# Shaping a minibinder for an Endozoicomonas tetratricopeptide repeat protein

Let's begin with the surface the binder covered: an exposed strand, a hydrophobic patch beside it, and helices bearing polar and charged side chains. It belonged to our target, a tetratricopeptide repeat protein from Endozoicomonas.

Target sequence: MKRLIPLLFAVLLTGCAGSGQIAYISPSILGGGSPYSDRSDAVGTLLDQAWNAMAEDELSRAGSALSRAMRISPTDPSVYYLMAQLRKEQGQYDQARELAGRALSLGPNHGLKRQLNAFLANLG

Starting minibinder, 89 residues: MSESEFLKFVRIAKKAVRIVRKELPELASPDWTVEALVHVKEGDGRKVDERIRYITVGPDEVRANFSAPYSPSKYLDINLTFRKKPPPQ

Co-folded model of the target and the binder:
Amino acid sequence: MKRLIPLLFAVLLTGCAGSGQIAYISPSILGGGSPYSDRSDAVGTLLDQAWNAMAEDELSRAGSALSRAMRISPTDPSVYYLMAQLRKEQGQYDQARELAGRALSLGPNHGLKRQLNAFLANLG
Amino acid sequence: MSESEFLKFVRIAKKAVRIVRKELPELASPDWTVEALVHVKEGDGRKVDERIRYITVGPDEVRANFSAPYSPSKYLDINLTFRKKPPPQ
Repeated sequence: MKRLIPLLFAVLLTGCAGSGQIAYISPSILGGGSPYSDRSDAVGTLLDQAWNAMAEDELSRAGSALSRAMRISPTDPSVYYLMAQLRKEQGQYDQARELAGRALSLGPNHGLKRQLNAFLANLG
Repeated sequence: MSESEFLKFVRIAKKAVRIVRKELPELASPDWTVEALVHVKEGDGRKVDERIRYITVGPDEVRANFSAPYSPSKYLDINLTFRKKPPPQ
């Protein structure tokens, strides 16, 4: 089943009636990997650092990495998506929505577009 | 599941791993891998604390169950599986 999205995301196994959600977290993720670990470019390294910082609740460190990523590639939709995630974690929901919209306008691939649409839907 | 929600699960799973490794320091060795299954369960989340509920120790596998609050009506049931790597040949 190759249409199940990025390998690093858990498959949501919906229990009926809103219970029984299950998330699998792989040894790679628990060992410090991220959804961006397969990118070898400088922006990918910074995205990996930011994601891991957020996974450890180090929001200031994540912000620093994403600011650097933005300077290197101000048109990379993944940078804006992860900045939107950071703003949501900080309670800045309007900013998160704006950043996700900006990411959509930058022409993300199909998988990231799907993630951005889900992100916006869940912001409520 | 949103990436934001997955990120929350990863955060608590990493915390659970750290706590279990404090109890069983040998599990921090590179000889061991760890994976987690995070279940969202119905129940009074206000009565649930972050803690190890039990650990089962086998020769090449350690399983730990960890609980955490999630919302007033739901809690997290986190199952960690530590597996010992085979020795290199």

The binder's first strand paired with the target's strand from Gln21 to Ile25, while its first helix lay across target Ile25, Ile29 and Trp51. All structures and binding outcomes here were computed, and none was measured. Each trial mutated the best binder so far, which I'll call the reference, and was compared with it.

## 1. Glu3Asp

Glu3Asp improved predicted binding and became the reference. Binder Glu3 had hydrogen-bonded to target Trp51 and Tyr81 and rested against Tyr81 and Gln85. The shorter aspartate kept only the Tyr81 bond, and binder Phe6 lost touch with target Trp51, so the contacts did not explain the gain.

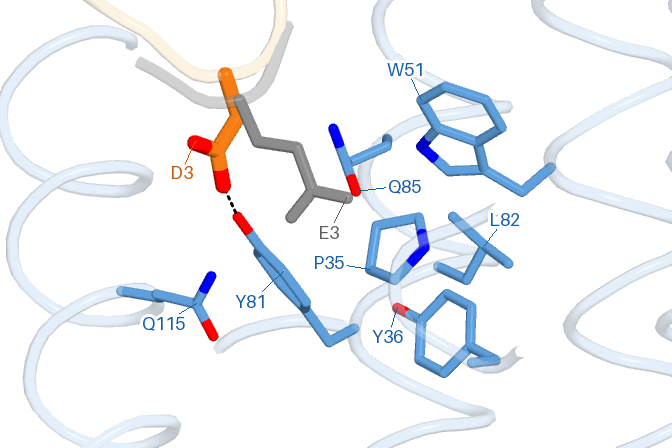
Glu3Asp, with the old side chain gray, the new one orange, and target residues including Trp51, Tyr81 and Gln85 blue. Throughout, dashed lines are the polar contacts of just the one model drawn; only those that persist from model to model count as bonds in the text.

## 2. Asp3Glu + His39Glu + Lys41Met + Asp49Glu

Next came Asp3Glu + His39Glu + Lys41Met + Asp49Glu, and predicted affinity worsened. Binder Glu3 hydrogen-bonded to target Gln115 instead of Tyr81. Binder position 39 stayed against target Ile22, and the other mutated sites had no lasting contact. Undoing the previous gain may have contributed.

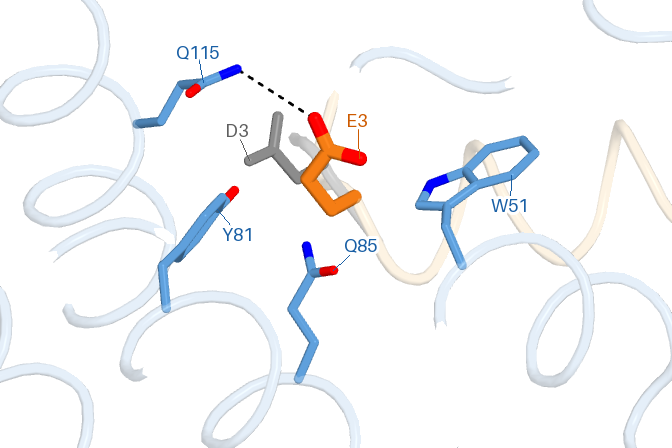
Asp3Glu with target Trp51, Tyr81, Gln85 and Gln115.

## 3. Ser4Arg

The Ser4Arg substitution sharply reduced predicted affinity. Serine's hydrogen bond to target Lys88 gave way to a salt bridge with target Glu89, and binder Lys14 lost its bond to the backbone of target Ile29. Despite the new bridge, a long, positive side chain probably suited the neighborhood of Lys88 poorly.

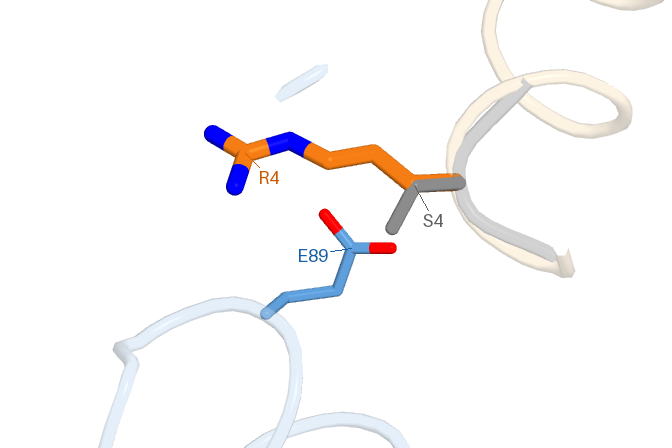
Ser4Arg with target Glu89, the old binder superimposed on the new pose.

## 4. Met1Leu + Asp3Ser + Glu5Tyr + Arg18Leu

Met1Leu + Asp3Ser + Glu5Tyr + Arg18Leu weakened modelled binding. Binder Leu1 and Ser3 preserved contacts with target Ala23 and Tyr81, respectively, and the new tyrosine hydrogen-bonded to target Asn122. But binder Arg18's salt bridge to target Glu56 vanished, and binder Lys14 left target Ile29 and Ala55 for Leu30. Those losses may have outweighed the gains.

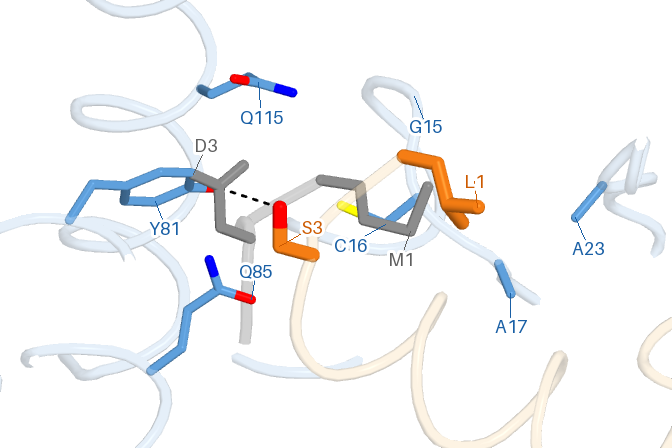
Met1Leu + Asp3Ser with target Ala23, Tyr81 and Gln85.

## 5. Ser4Glu + Ala13Val

With Ser4Glu + Ala13Val, computed affinity improved, and both mutations entered the reference. Binder Glu4 replaced the hydrogen bond to target Lys88 with a salt bridge and leaned on Lys88 and Phe119. Binder Val13 nestled against target Ile25 and Leu30, which alanine had only grazed.

Binder Asp3 also engaged target Gln115, and binder Glu5 bonded to target Gln21, though binder Lys14 lost its bond to target Ile29. Charge pairing and fuller hydrophobic packing could each have helped.

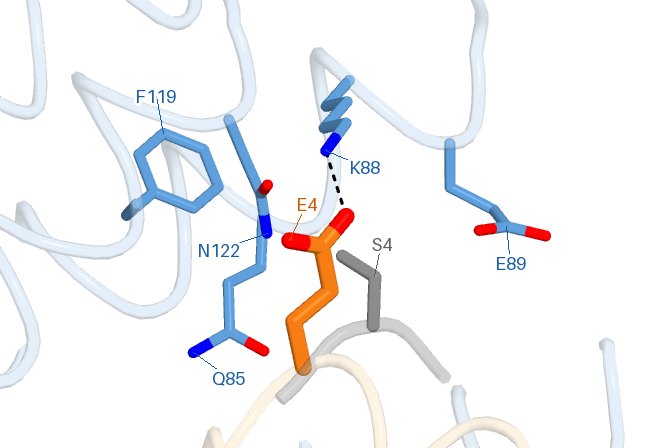
Ser4Glu with target Lys88, Glu89 and Phe119.

## 6. Glu4Arg + Ala36Glu

The Glu4Arg + Ala36Glu pair greatly reduced predicted affinity. The binder could not be placed reliably, so I can reason only from the old contacts. One mutation reversed the charge facing target Lys88; the other put a larger, charged side chain where the binder's backbone paired with target Ile25.

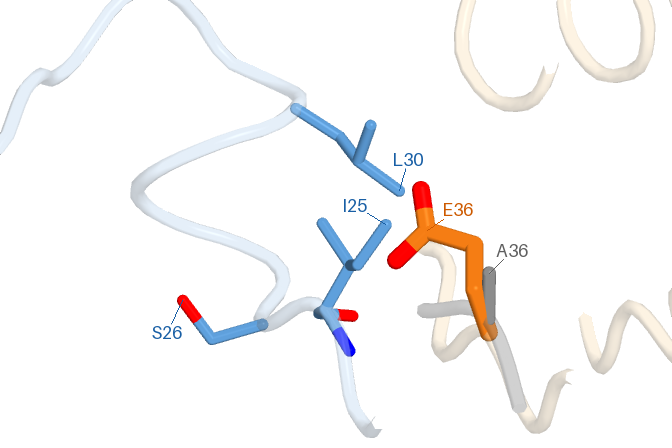
Ala36Glu superimposed on the earlier pose, with target Ile25, Ser26 and Leu30.

## 7. Lys41Tyr

Lys41Tyr had essentially no effect on predicted binding and was not kept. The lysine had no stable partner, and the tyrosine merely brushed target Ser19, suggesting a peripheral position. Binder Glu5 lost its bond to target Gln21 at no apparent cost.

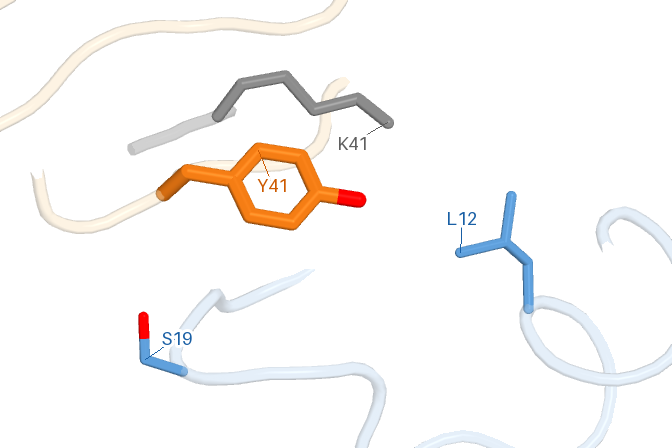
Lys41Tyr with target Leu12 and Ser19.

## 8. Val34Thr + Glu35Arg + Ala36Gly + His39Asp

Then came Val34Thr + Glu35Arg + Ala36Gly + His39Asp, and expected affinity fell. Binder Thr34 still touched target Leu30, and the glycine kept the backbone bond to target Ile25. However, binder position 35 lost its hold on target Tyr24 and Pro27, and the aspartate only skimmed target Ile22. The strand apparently needed side-chain support as well as backbone pairing.

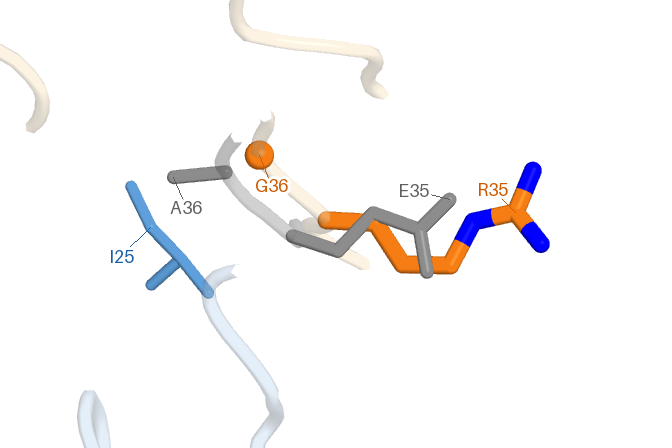
Glu35Arg + Ala36Gly with target Ile25, the old binder superimposed on the new pose.

## 9. Phe9Tyr + Glu26His + His39Arg + Lys41Tyr

The Phe9Tyr + Glu26His + His39Arg + Lys41Tyr combination enhanced predicted affinity and became the reference. Binder Tyr9 stayed against target Ala23 and added a hydrogen bond to target Gln21, as binder Glu5 lost its own. The arginine retained the contact with target Ile22, while binder His26 and Tyr41 made little or no contact. Tyr9's added hydroxyl offered a plausible explanation, but it was not tested alone.

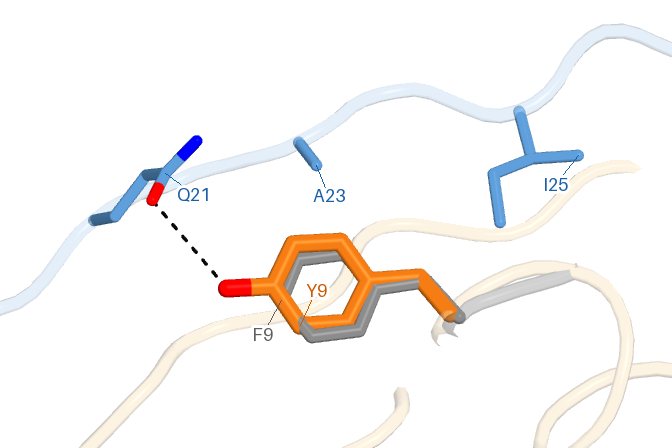
Phe9Tyr with target Gln21, Ala23 and Ile25.

## 10. Tyr9Val + Ala36Pro

Tyr9Val + Ala36Pro weakened computed binding. The binder shifted, and its position 9 left target Gln21 and Ala23 for Ile25 and Ile29. Proline, which lacks an amide hydrogen, settled against target Pro27, Ile29 and Leu30 without the backbone bond to Ile25. The new hydrophobic contacts seemingly could not replace what was lost.

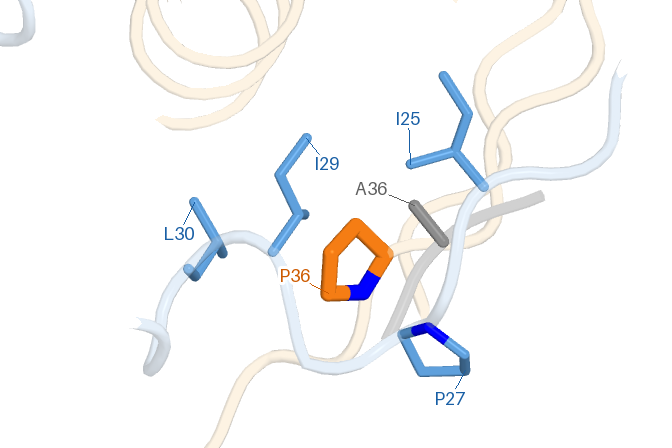
Ala36Pro with target Ile25, Pro27, Ile29 and Leu30.

## 11. Asp3Glu + Val10Ile

With Asp3Glu + Val10Ile, predicted affinity worsened greatly, and no trustworthy arrangement emerged. Binder Val10 had sat among target Ile25, Ile29 and Trp51, where an extra carbon may have caused crowding. Lengthening binder Asp3 could also have disturbed its fit against target Tyr81 and Gln115.

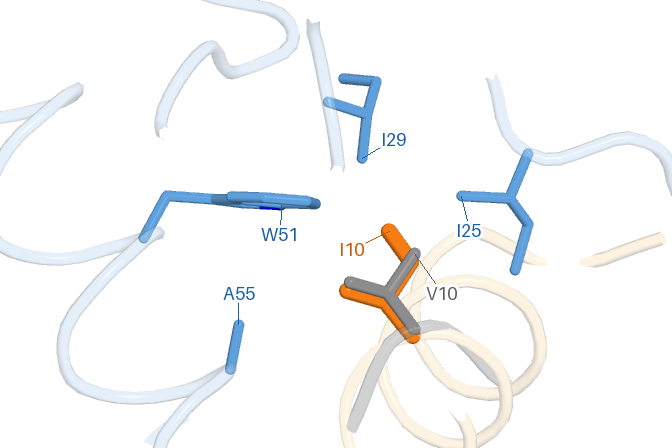
Val10Ile superimposed on the earlier pose, with target Ile25, Ile29 and Trp51.

## 12. Glu5Asn + Val10Leu + Val13Leu + Glu42Arg

The Glu5Asn + Val10Leu + Val13Leu + Glu42Arg substitutions severely reduced modelled affinity, leaving the binder's placement uncertain. Binder positions 5 and 42 had hardly engaged the target, whereas both valines had met its hydrophobic patch around Ile25. The larger leucines may not have fitted there.

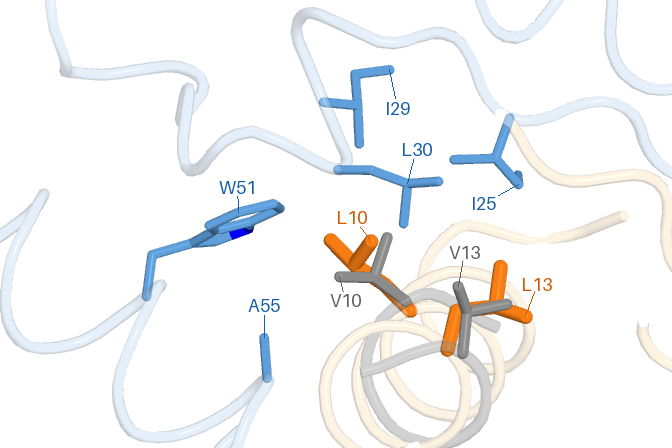
Val10Leu + Val13Leu with target Ile25, Ile29, Leu30 and Trp51.

## 13. Met1Lys + Glu5Phe + Tyr9Leu + Val13Leu

Met1Lys + Glu5Phe + Tyr9Leu + Val13Leu greatly weakened predicted binding, with no dependable structure to inspect. Lysine brought charge to a position that had touched target Ala23. Binder Leu9 lacked a polar group for target Gln21, and binder Leu13 added bulk near target Ile25 and Leu30. Any of these could have mattered.

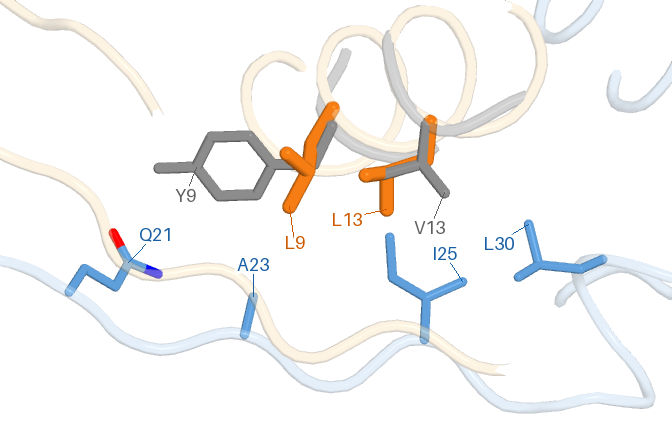
Tyr9Leu + Val13Leu superimposed on the earlier pose, with target Gln21, Ala23, Ile25 and Leu30.

## 14. Phe6Tyr

Next was Phe6Tyr, and expected affinity held about level, so the reference stood. The ring stayed against target Trp51 but left target Ile29. Its hydroxyl found no partner on the target, suggesting that either aromatic residue could serve.

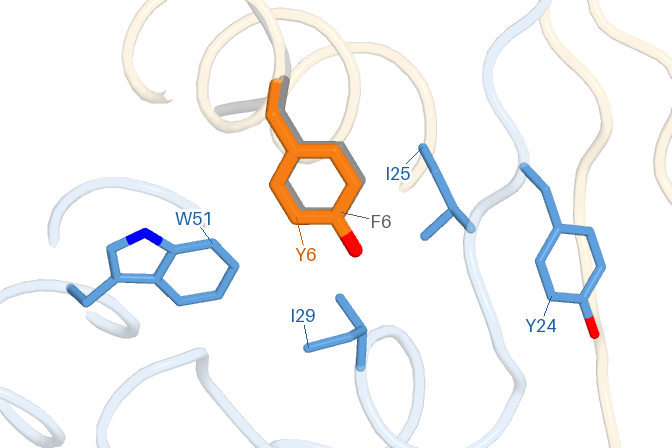
Phe6Tyr with target Tyr24, Ile25, Ile29 and Trp51.

## 15. Ala36Glu

The Ala36Glu substitution, now alone, sharply reduced computed affinity. Glutamate hydrogen-bonded to target Ser28 and the Ile29 backbone, but its backbone pairing with target Ile25 was gone. The binder shifted, and its Tyr9 lost target Gln21 and Ala23. Accommodating the larger, charged side chain probably pulled the strand out of place.

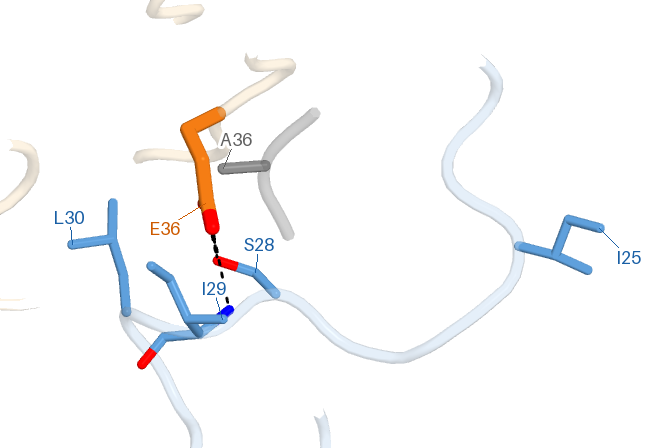
Ala36Glu with target Ile25, Ser28, Ile29 and Leu30.

## 16. Glu4Arg + Val34Ile

Glu4Arg + Val34Ile made predicted binding far weaker. Isoleucine kept valine's contact with target Leu30, but arginine lost target Lys88 and Phe119 and found no lasting partner. The binder moved, separating its Asp3 from target Gln115 and its Phe6 from target Trp51. As in trial 3, repulsion from Lys88 was a likely contributor.

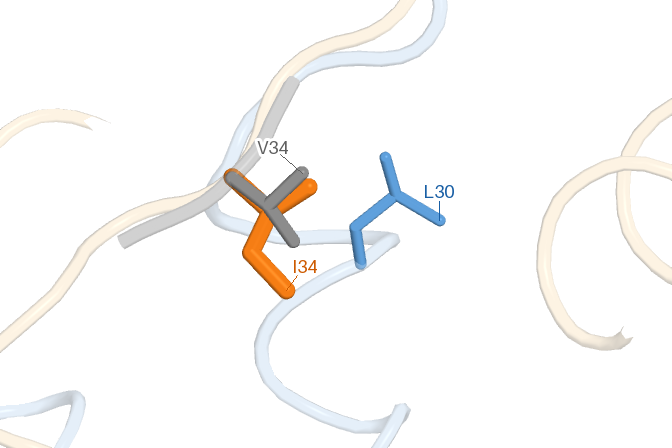
Val34Ile with target Leu30, the old binder superimposed on the new pose.

## 17. Asp3Asn + Val10Tyr + Val38Ile + Arg39His

With Asp3Asn + Val10Tyr + Val38Ile + Arg39His, modelled affinity fell steeply, and the complex was too uncertain to interpret. Tyrosine may have overfilled the space among target Ile25, Ile29 and Trp51, although the other mutations also altered interface residues.

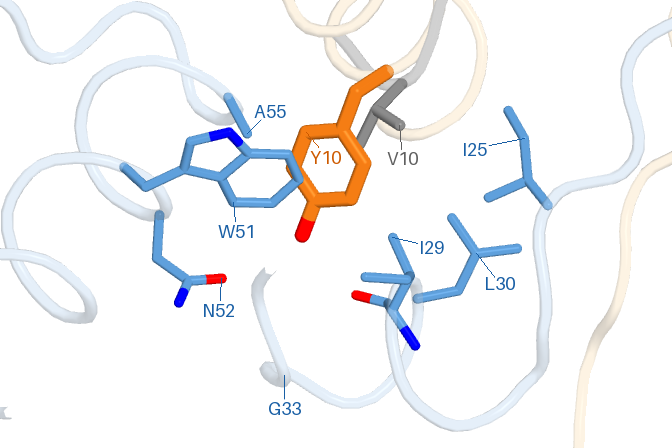
Val10Tyr superimposed on the earlier pose, with target Ile25, Ile29, Leu30 and Trp51.

## What this target wanted from a binder

The best design came from trial 9 and was predicted to bind far better than the start, with a confidently modelled interface. It carried Glu3Asp + Ser4Glu + Phe9Tyr + Ala13Val + Glu26His + His39Arg + Lys41Tyr.

Final sequence: MSDEEFLKYVRIVKKAVRIVRKELPHLASPDWTVEALVRVYEGDGRKVDERIRYITVGPDEVRANFSAPYSPSKYLDINLTFRKKPPPQ

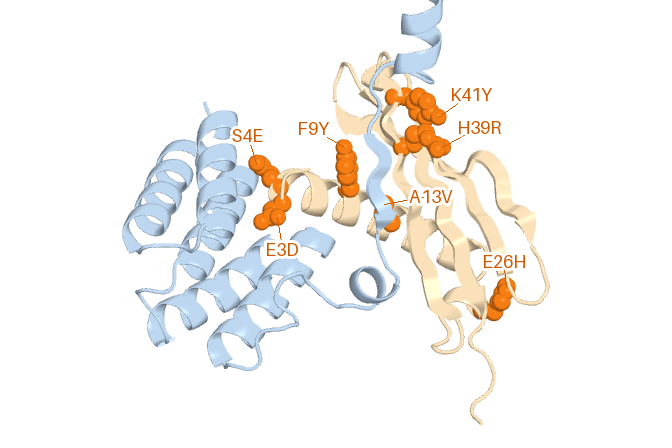
The final complex, with the target pale blue, the binder pale orange, and side chains that differ from the start as orange spheres.

So what did the predictions favor? At the start of the binder's helix, they favored acidic residues: a short Asp3 beside target Tyr81 and Gln115, and Glu4 opposite target Lys88. Further along, they favored an aromatic residue at binder position 6 against target Trp51, and compact valines at 10 and 13 on the hydrophobic patch. Binder Tyr9 supplied both a ring and a hydrogen bond, though it, Glu4 and Val13 each arrived alongside other mutations. Binder Leu7 added hydrophobic contact, while the binder's Arg11 paired with target Glu89, and its Lys14 and Arg18 with target Glu56.

Along the strand, the predictions favored intact backbone pairing of binder positions 36, 38 and 40 with target Ile25, Ala23 and Gln21. That went with a small alanine at binder position 36, and side chains at 35 and 39 able to lie against target Tyr24 and Ile22.

They disfavored binders carrying arginine at 4, glutamate or proline at 36, or anything tried that was larger than valine at 10 or 13. Of those, only Arg4 and Glu36 were tested alone, making them the clearest choices to avoid.